# A helical minibinder against orotidine-5'-phosphate decarboxylase

The starting design is a 73-residue minibinder that lays two helices and their connecting loop against bacterial orotidine-5'-phosphate decarboxylase, an enzyme of pyrimidine biosynthesis.

Target sequence: MKTIIALDFDTLEQSREFVSKLSAKNLENYAKEHNLKLIMPYLKVGMWQYYTAGNDFLKELKDLGFNIFLDLKLIDIPNTIYNATKTLLKNDIDILSLHSFAGEQALKAAVNAKNELGSKCELFGISVLTSFEEEEFKNDLGFNGSINDCVKQRCLISKKAGLDGIVSSAYEAKFAKDLGLKALTPGIRFLGNDANDQARVATPKFAIENNIDYIVAGRMITKSSNPIRAYFQCIKGEKNE

Starting binder: MSDEEFKKELRERYRELHLLAFQAIQEAKKNGPDSESTRRAVRAVIRWYNKIARFAFRYERFQEERERRGGGS

Structure prediction before any mutation:
């Protein structure tokens, strides 16, 4: 299982300051001290960072040795998705997200662009986002089926289009994995001290037990007193103790 | 709403998203990536993006319903 760290800071400068704490040297020193293998994290670059800092920020992060999840959740007509994907994949990025609501033909267009470039970048379809969006989904769209049914439909469309994986909750990833799709799960957190948190929280350990390929971790790493320790605990599925 | 009306509306919403994204990029160049005006511009992009994603899903539900009825007649 690989860990993606969400750079959910208010400013680009705060993101850079945090990233400097995770330097390859600092990660290597921690790994040696604890008899662990050096594993460079993935960093999630979202719409905020990309629209404001562009491709130069991607290059900056790659030059520092990080892997990149470019989480733009592309949605458009097929020809536009083809051109956008082809342009974006000229950058050295490792994962690119597309919104499965764009439909099968748009997702196929992204796959075609990737294959024409010979890119190793993995293409992930956004299924249905987390529990907050689940409530909006029901209220705004009048959808009477389960979120799980919607996730299954999005997995089938994404598989048929030729995507490498799906973005879904840890609880809904099994169907994607059974189809041979990789699973990428946001919203992973350490358990709090409150016993009620356990009913709704997917942990790094739970993600490992469910064969999740990628997890996205935000504040559990970025607001930790020891971000490097928190990062390696995520990889190993350990508690924050 | 007919299939062509849905497609036209969806394409118009995508064009509006492109305009907002372009404005956010220009704002970042003019006033810097961390300025309040740039942050407002990016928030506008994200708000419209979420509305378009919901509309795109309604179009897929419309297409699914049409196929079911068309297959029955």
């Amino acid at each position: 299982m690989k860990t993606i760290i969400a750079l959910d800071f208010d400013t680009l400068e705060q993101s850079r300051e945090f990233v400097s704490k995770l330097s390859a040297k600092n990660l290597e020193n921690y790994a040696k001290e604890h008899n662990l293998k050096l594993i460079m994290p993935y960093l999630k670059v979202g719409m905020w960072q990309y629209y404001t800092a562009g491709n130069d920020f991607l290059k900056e992060l790659k030059d520092l040795g990080f892997n990149i999840f470019l989480d733009l959740k592309l949605i458009d007509i097929p020809n536009t998705i083809y051109n956008a994907t082809k342009t974006l994949l000229k950058n050295d990025i490792d994962i690119l997200s597309l919104h499965s609501f764009a439909g099968e033909q748009a997702l196929k267009a992204a796959v075609n662009a990737k294959n024409e470039l010979g890119s190793k970048c993995e293409l992930f379809g956004i299924s249905v986002l987390t529990s907050f969006e689940e409530e909006e989904f029901k209220n705004d769209l009048g959808f009477n089926g389960s979120i799980n049914d919607c996730v299954k439909q999005r997995c089938l469309i994404s598989k048929k289009a030729g995507l490498d994986g799906i973005v879904s909750s840890a609880y809904e990833a099994k169907f994607a994995k059974d189809l041979g799709l990789k699973a990428l799960t946001p919203g992973i957190r350490f358990l709090g001290n409150d016993a009620n948190d356990q009913a709704r929280v997917a942990t790094p350990k739970f993600a490992i037990e469910n064969n999740i390929d990628y997890i996205v971790a935000g504040r559990m790493i970025t607001k930790s007193s020891n971000p490097i320790r928190a990062y390696f605990q995520c990889i190993k599925g350990e508690k924050n103790e | 709403m007919s299939d062509e009306e849905f497609k036209k509306e969806l394409r118009e919403r995508y064009r509006e998203l492109h305009l907002l994204a372009f404005q956010a990029i220009q704002e970042a160049k003019k006033n810097g990536p961390d300025s309040e005006s740039t942050r407002r511009a990016v928030r506008a992009v994200i708000r419209w993006y979420n509305k378009i994603a919901r509309f795109a899903f309604r179009y897929e539900r419309f297409q699914e319903e049409r196929e079911r009825r068309g297959g029955g007649s």

On the binder's first helix, Tyr14 rests against target Ile75, Asp76 and Ile77, while His18 hydrogen-bonds to that aspartate. The loop lies beside target Thr11, Leu12 and Thr52. The second helix runs from target Trp48 past His99 to Phe101, Leu141 and Phe143, where binder Glu60 forms a salt bridge with target Arg154.

None of these binders has been made or assayed, so all structures and binding effects are predictions. Each round applies one or more swaps to the parent, the best design so far.

## The length of the second helix

Computed for Val42 to Phe in round 1: essentially unaltered binding. Valine touches target Trp48, and the larger ring also reaches Tyr51 and Thr52. However, binder Thr38 and Arg39 lose their contacts, which may cancel the gain. The starting design remains the parent.

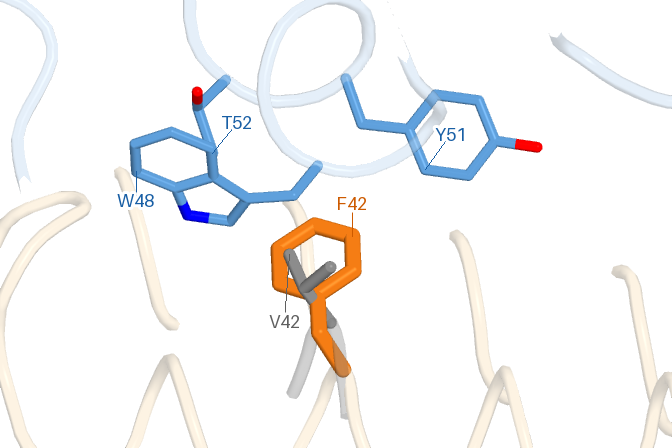
Val42 to Phe beside target Trp48, Tyr51 and Thr52, with the old side chain gray, the new one orange and target residues blue. Throughout, dashed lines are the polar contacts of just the one model drawn; the text goes by what most predictions agree on, which may be fewer bonds.

When introduced in round 2, Ala53 to Val is predicted to improve binding greatly. Alanine only grazes target Ile75, His99 and Phe101, whereas valine sits firmly against the latter two rings. Its added methyl groups probably fill a gap in the middle of the interface. This design becomes the parent.

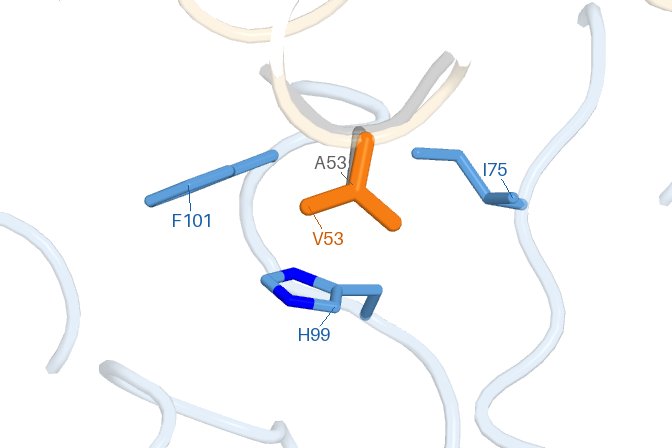
Ala53 to Val with target Ile75, His99 and Phe101.

Against that parent, round 3's Val42 to Phe and Arg61 to Ala are predicted to make a far poorer binder. In the parent, Val42 touches target Trp48, while Arg61 lies against target Phe143 and hydrogen-bonds to the Gly142 backbone. The variant cannot be placed reliably on the target, so contacts offer no explanation. Both swaps are dropped.

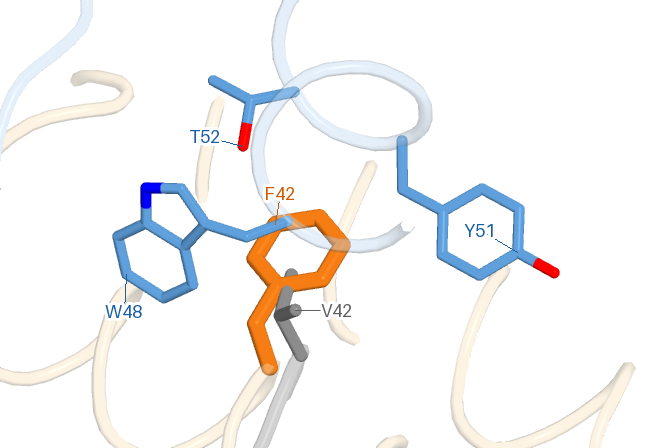
Val42 to Phe with target Trp48, Tyr51 and Thr52.

Computed for Ile52 to Phe with Val53 to Ala in round 4: weaker binding. The new phenylalanine presses on target Ile75, which isoleucine only brushed, but alanine gives up the hold on target His99 and Phe101. Since this reverses round 2, the missing valine is the likely cause. The parent stands.

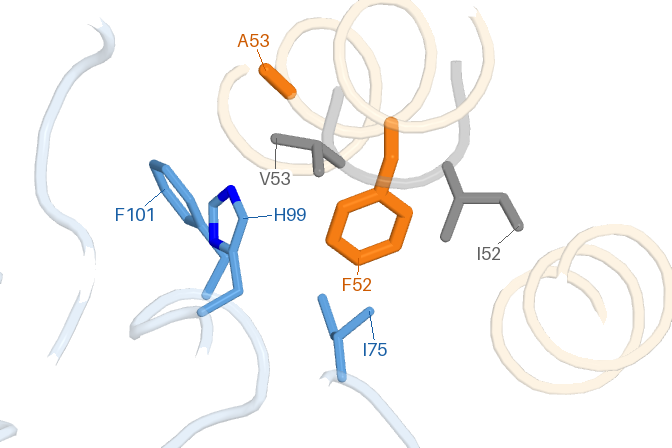
Ile52 to Phe and Val53 to Ala with target Ile75, His99 and Phe101.

Introduced together in round 5, Val42 to Phe and Arg58 to Phe are expected to impair binding severely. Binder Phe42 extends from target Trp48 to Met47 and Tyr51, although Arg39 loses Trp48. Binder Phe58 cannot reproduce arginine's hydrogen bond to the target Asp140 backbone and finds no lasting partner. That loss may matter, but it is not isolated. Neither swap is kept.

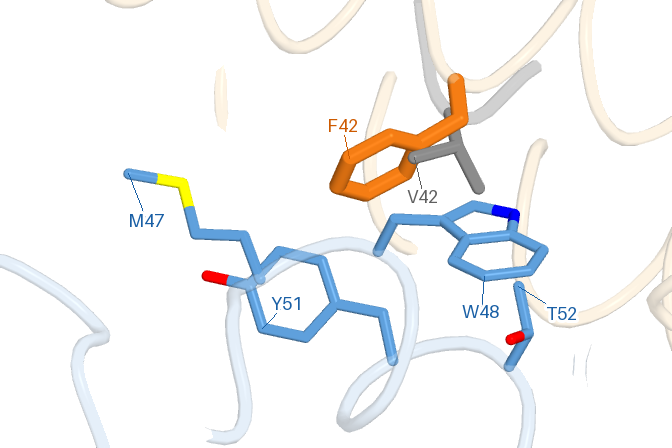
Val42 to Phe with target Met47, Trp48, Tyr51 and Thr52.

Against the parent, Arg43 to Lys and Val53 to Asp in round 6 are predicted to leave a much poorer binder. The original residues touch target Trp48 and the His99–Phe101 pair, respectively, and the variant has no dependable binding position. Lysine preserves the charge, so suspicion falls on aspartate, whose carboxylate would be costly to bury where valine fits. The pair is discarded.

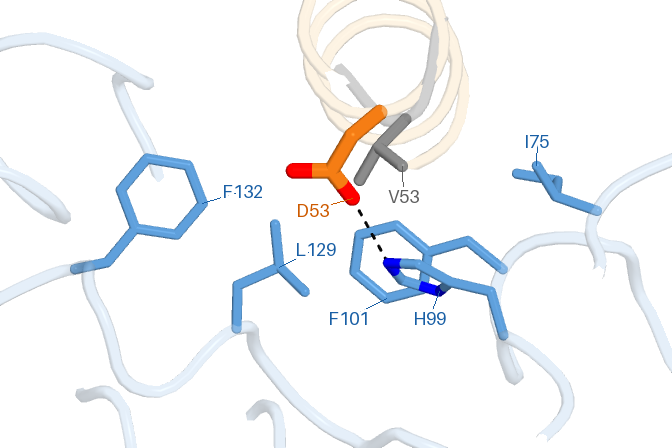
Val53 to Asp among target Ile75, His99, Phe101, Leu129 and Phe132.

## The first helix and its neighbours

Computed for Lys7 to Ala in round 7: about the same binding. Neither side chain keeps contact with the target, so the lysine appears dispensable here. Nearby, binder Arg11 settles against target Ile77 without evident benefit. The parent is unchanged.

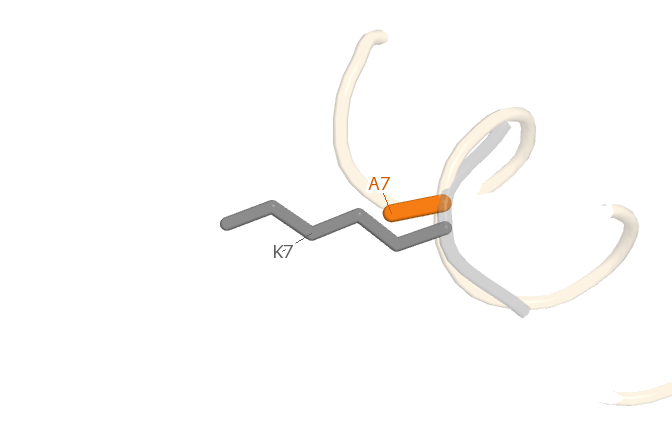
Lys7 to Ala, with no target residue near enough to be drawn.

When introduced in round 8, Arg11 to Ser and Ala28 to Leu impair modelled binding. Serine, like arginine, only skims target Ile77. Leucine keeps alanine's contact with target Thr52 and adds target Ala53, but binder Pro33 loses Thr52, and distant Glu64 loses its hydrogen bond to target Gln153. The bulkier residue may shift the binder's seating, though the swaps cannot be separated. Both are set aside.

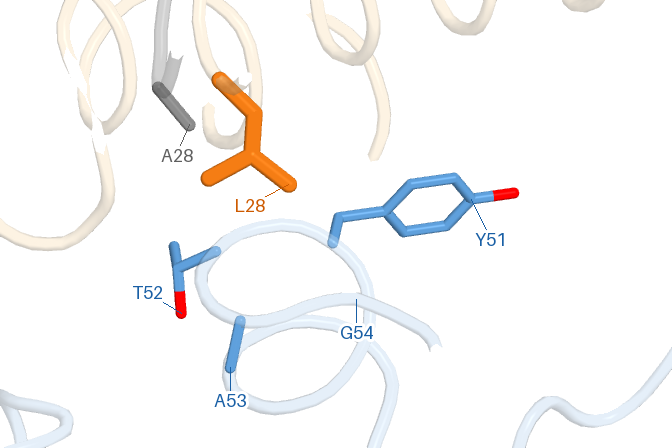
Ala28 to Leu with target Tyr51, Thr52, Ala53 and Gly54.

Against the parent, round 9's Ala24 to Thr and Phe57 to Ala are predicted to give a better binder. Threonine makes real contact with target Tyr51, which alanine hardly reached. Binder Ala57 retains target Phe101 and Leu141 but gives up Phe143 and Cys150, and Glu60 takes over from Val53 against target Phe101. Either closer contact at Tyr51 or relief of crowding around position 57 could be responsible. Both swaps are carried forward.

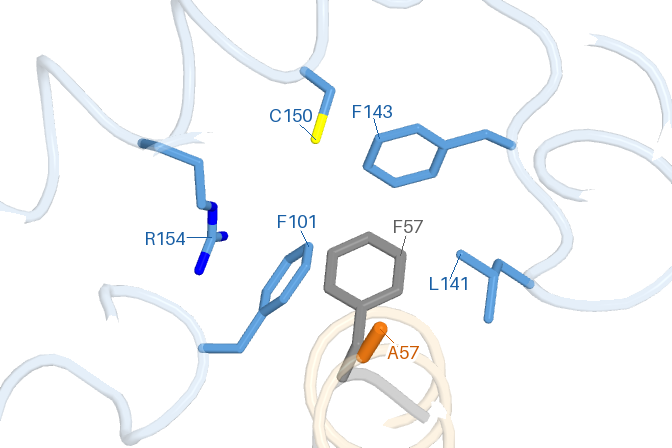
Phe57 to Ala with target Phe101, Leu141, Phe143, Cys150 and Arg154.

## The target's Trp48 and Tyr51 patch

Computed for Val42 to Phe with Arg61 to Ala in round 10: tighter binding. Where valine met only target Trp48, phenylalanine also covers Met47 and Tyr51. Binder Ala61 stays against target Gly142 and Phe143 without arginine's hydrogen bond. Binder Ile25 and Ile52 gain target Tyr51 and Ile75, respectively, while Asp34 loses its hydrogen bonds to the target backbone.

This same pair fared badly in round 3, so its effect evidently depends on Thr24, Ala57 or both. Removing the large ring at position 57 may let the helix settle differently. The variant becomes the parent.

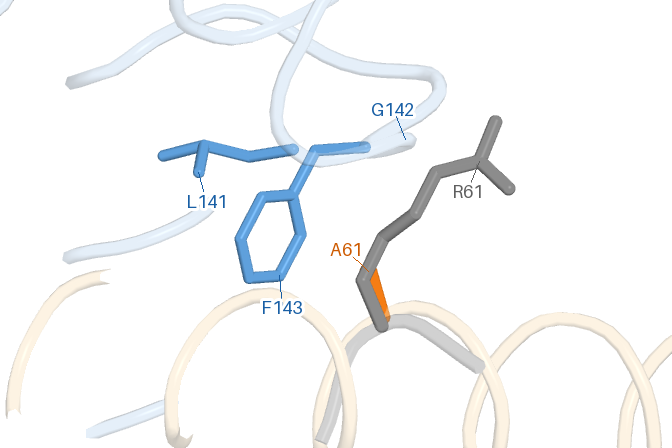
Arg61 to Ala with target Leu141, Gly142 and Phe143.

Introduced in round 11, Thr38 to Ala has little effect on predicted binding. Threonine is in faint contact with target Thr52, and alanine leans on Trp48 instead. Binder Asp34 regains a hydrogen bond to the target Leu12 backbone as Pro33 loses that residue, apparently an even trade. The swap is not retained.

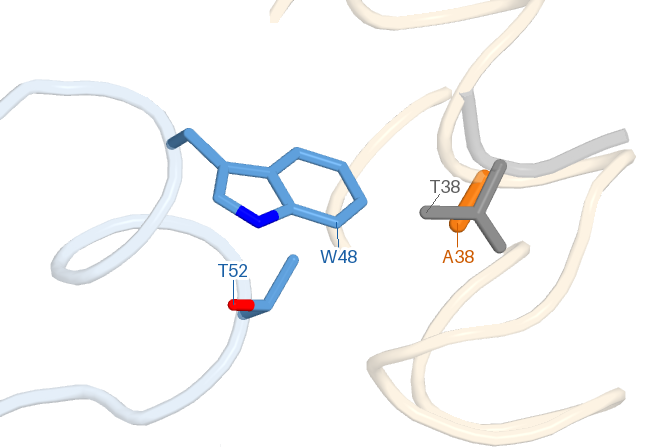
Thr38 to Ala with target Trp48 and Thr52.

Against the parent, Arg11 to Ala and Ala21 to Val in round 12 are predicted to leave binding much as it was. Position 11 loses target Ile77, while valine meets target Tyr51 just as alanine did. Unless the effects cancel, neither the arginine's contact nor the added bulk matters much. The parent stays.

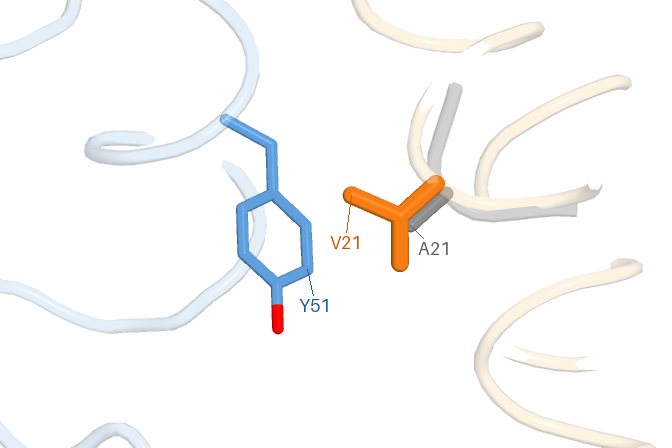
Ala21 to Val beside target Tyr51.

## The surface around target Phe101 and Leu141

Computed for Ala56 to Tyr with Arg58 to Tyr in round 13: much weaker binding. Binder Tyr56 keeps alanine's contact with target Phe101, adds Ile75 and Ala102, and hydrogen-bonds to the Asp76 backbone. Yet Tyr58 scarcely reaches target Leu141, where arginine rested, and binder Glu60 and Ala61 lose packing against target Arg154 and Gly142. One or both rings may prop this end of the helix away. Neither is kept.

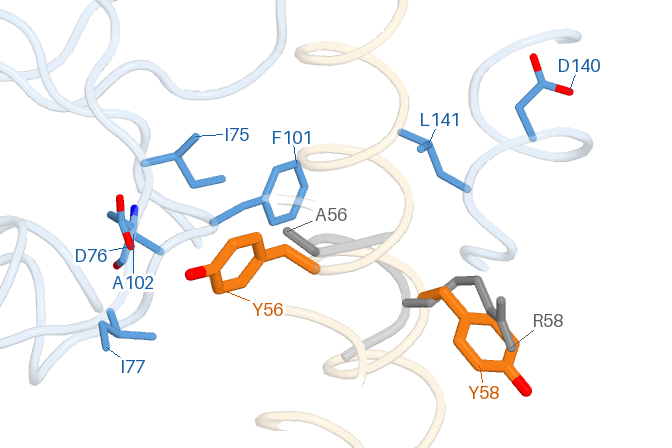
Ala56 to Tyr and Arg58 to Tyr with target Ile75, Asp76, Phe101, Ala102 and Leu141.

When introduced in round 14, Arg58 to Thr and Glu60 to Leu are expected to impair binding. Threonine preserves the contact with target Leu141. Leucine still touches target Phe101 and Arg154 and adds Phe143, but cannot form glutamate's salt bridge with Arg154. Leaving that charge beside a hydrocarbon is a plausible cost, even though binder Arg54 gains a salt bridge to target Asp140. The parent is retained.

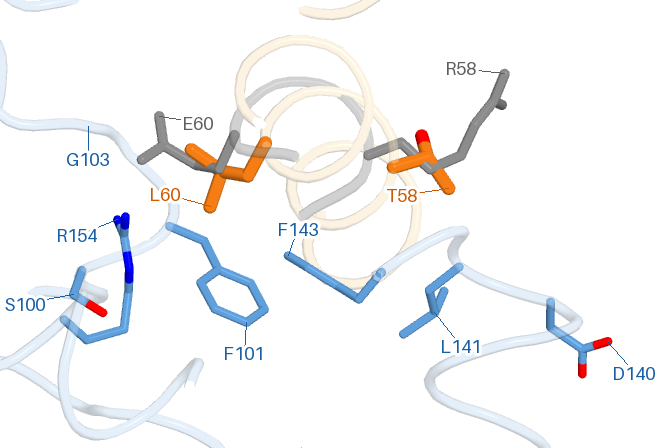
Arg58 to Thr and Glu60 to Leu with target Phe101, Leu141, Phe143 and Arg154.

## Side chains facing the target's aromatic rings

Against the parent, round 15's Leu17 to His and Ala21 to Val are predicted to give an equivalent binder. Leucine has no steady partner, and histidine only brushes target Tyr51. Valine again repeats alanine's contact with that ring, so little is added, and neither swap is adopted.

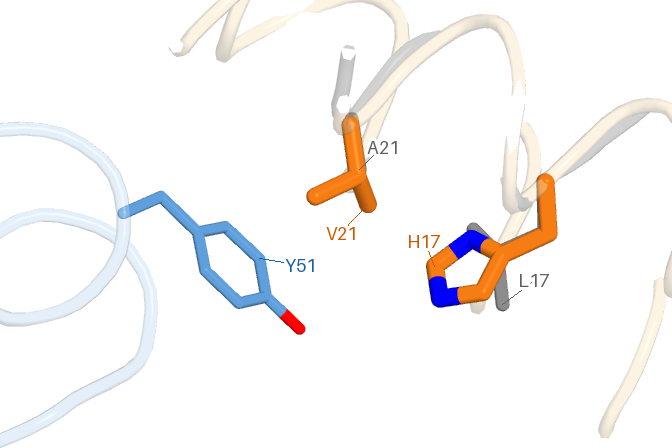
Leu17 to His and Ala21 to Val beside target Tyr51.

Computed for Ile25 to Ser in round 16: nearly unaltered binding. Isoleucine's nonpolar contact with target Tyr51 gives way to a hydrogen bond with its backbone, and binder Val45 moves against the same residue. These gains seem to offset the lost packing. The parent keeps Ile25.

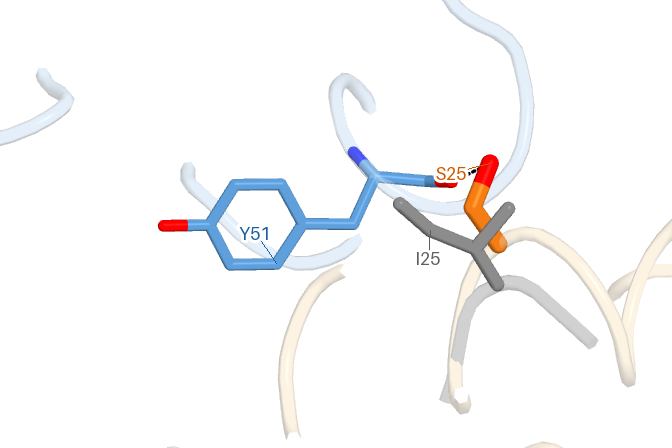
Ile25 to Ser beside target Tyr51.

Introduced in round 17, Ala57 to Val has no appreciable effect on predicted binding. Valine retains target Phe101 but exchanges Phe143 for Leu141. Binder Tyr49 gains target His99, while Glu60 and Ala61 lose packing against target Arg154 and Phe143. The site appears to tolerate modest growth without rewarding it, and Ala57 stays.

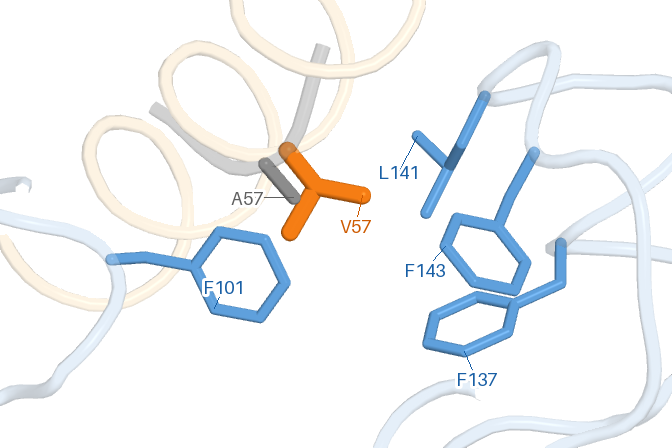
Ala57 to Val with target Phe101, Phe137, Leu141 and Phe143.

## The interface as a whole

The best design is that of round 10, carrying Ala24 to Thr, Val42 to Phe, Ala53 to Val, Phe57 to Ala and Arg61 to Ala. It is predicted to bind far better than the start, with a confidently modelled interface.

Final binder: MSDEEFKKELRERYRELHLLAFQTIQEAKKNGPDSESTRRAFRAVIRWYNKIVRFAARYEAFQEERERRGGGS

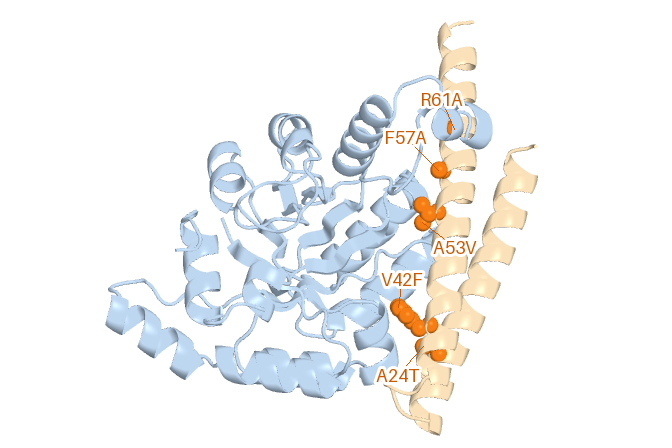
The final complex, with the target pale blue, the binder pale orange and side chains that differ from the start as orange spheres.

The predictions most clearly favor a compact nonpolar side chain at binder position 53, where valine meets target His99. They also favor the combination of Phe42 over target Met47, Trp48 and Tyr51 with small residues at 57 and 61 beside target Phe101 and Phe143, in a background that includes Thr24. Binder Tyr14, His18 and Tyr49 hold the target stretch from Lys73 to Ile77, though they were never varied. Charged partners line the far end, where binder Glu60 and Glu64 pair with target Arg154, and Arg54 with target Glu136.

Binder positions 7, 17, 21, 25 and 38 appear tolerant of the swaps tried. The predictions argue against alanine at 53 and, on evidence from paired swaps alone, against aspartate there, bulk at 28 or 56, and replacing Arg58 or Glu60. Overall, they favor side chains sized to the available space, with charge partners preserved, over simply adding contacts.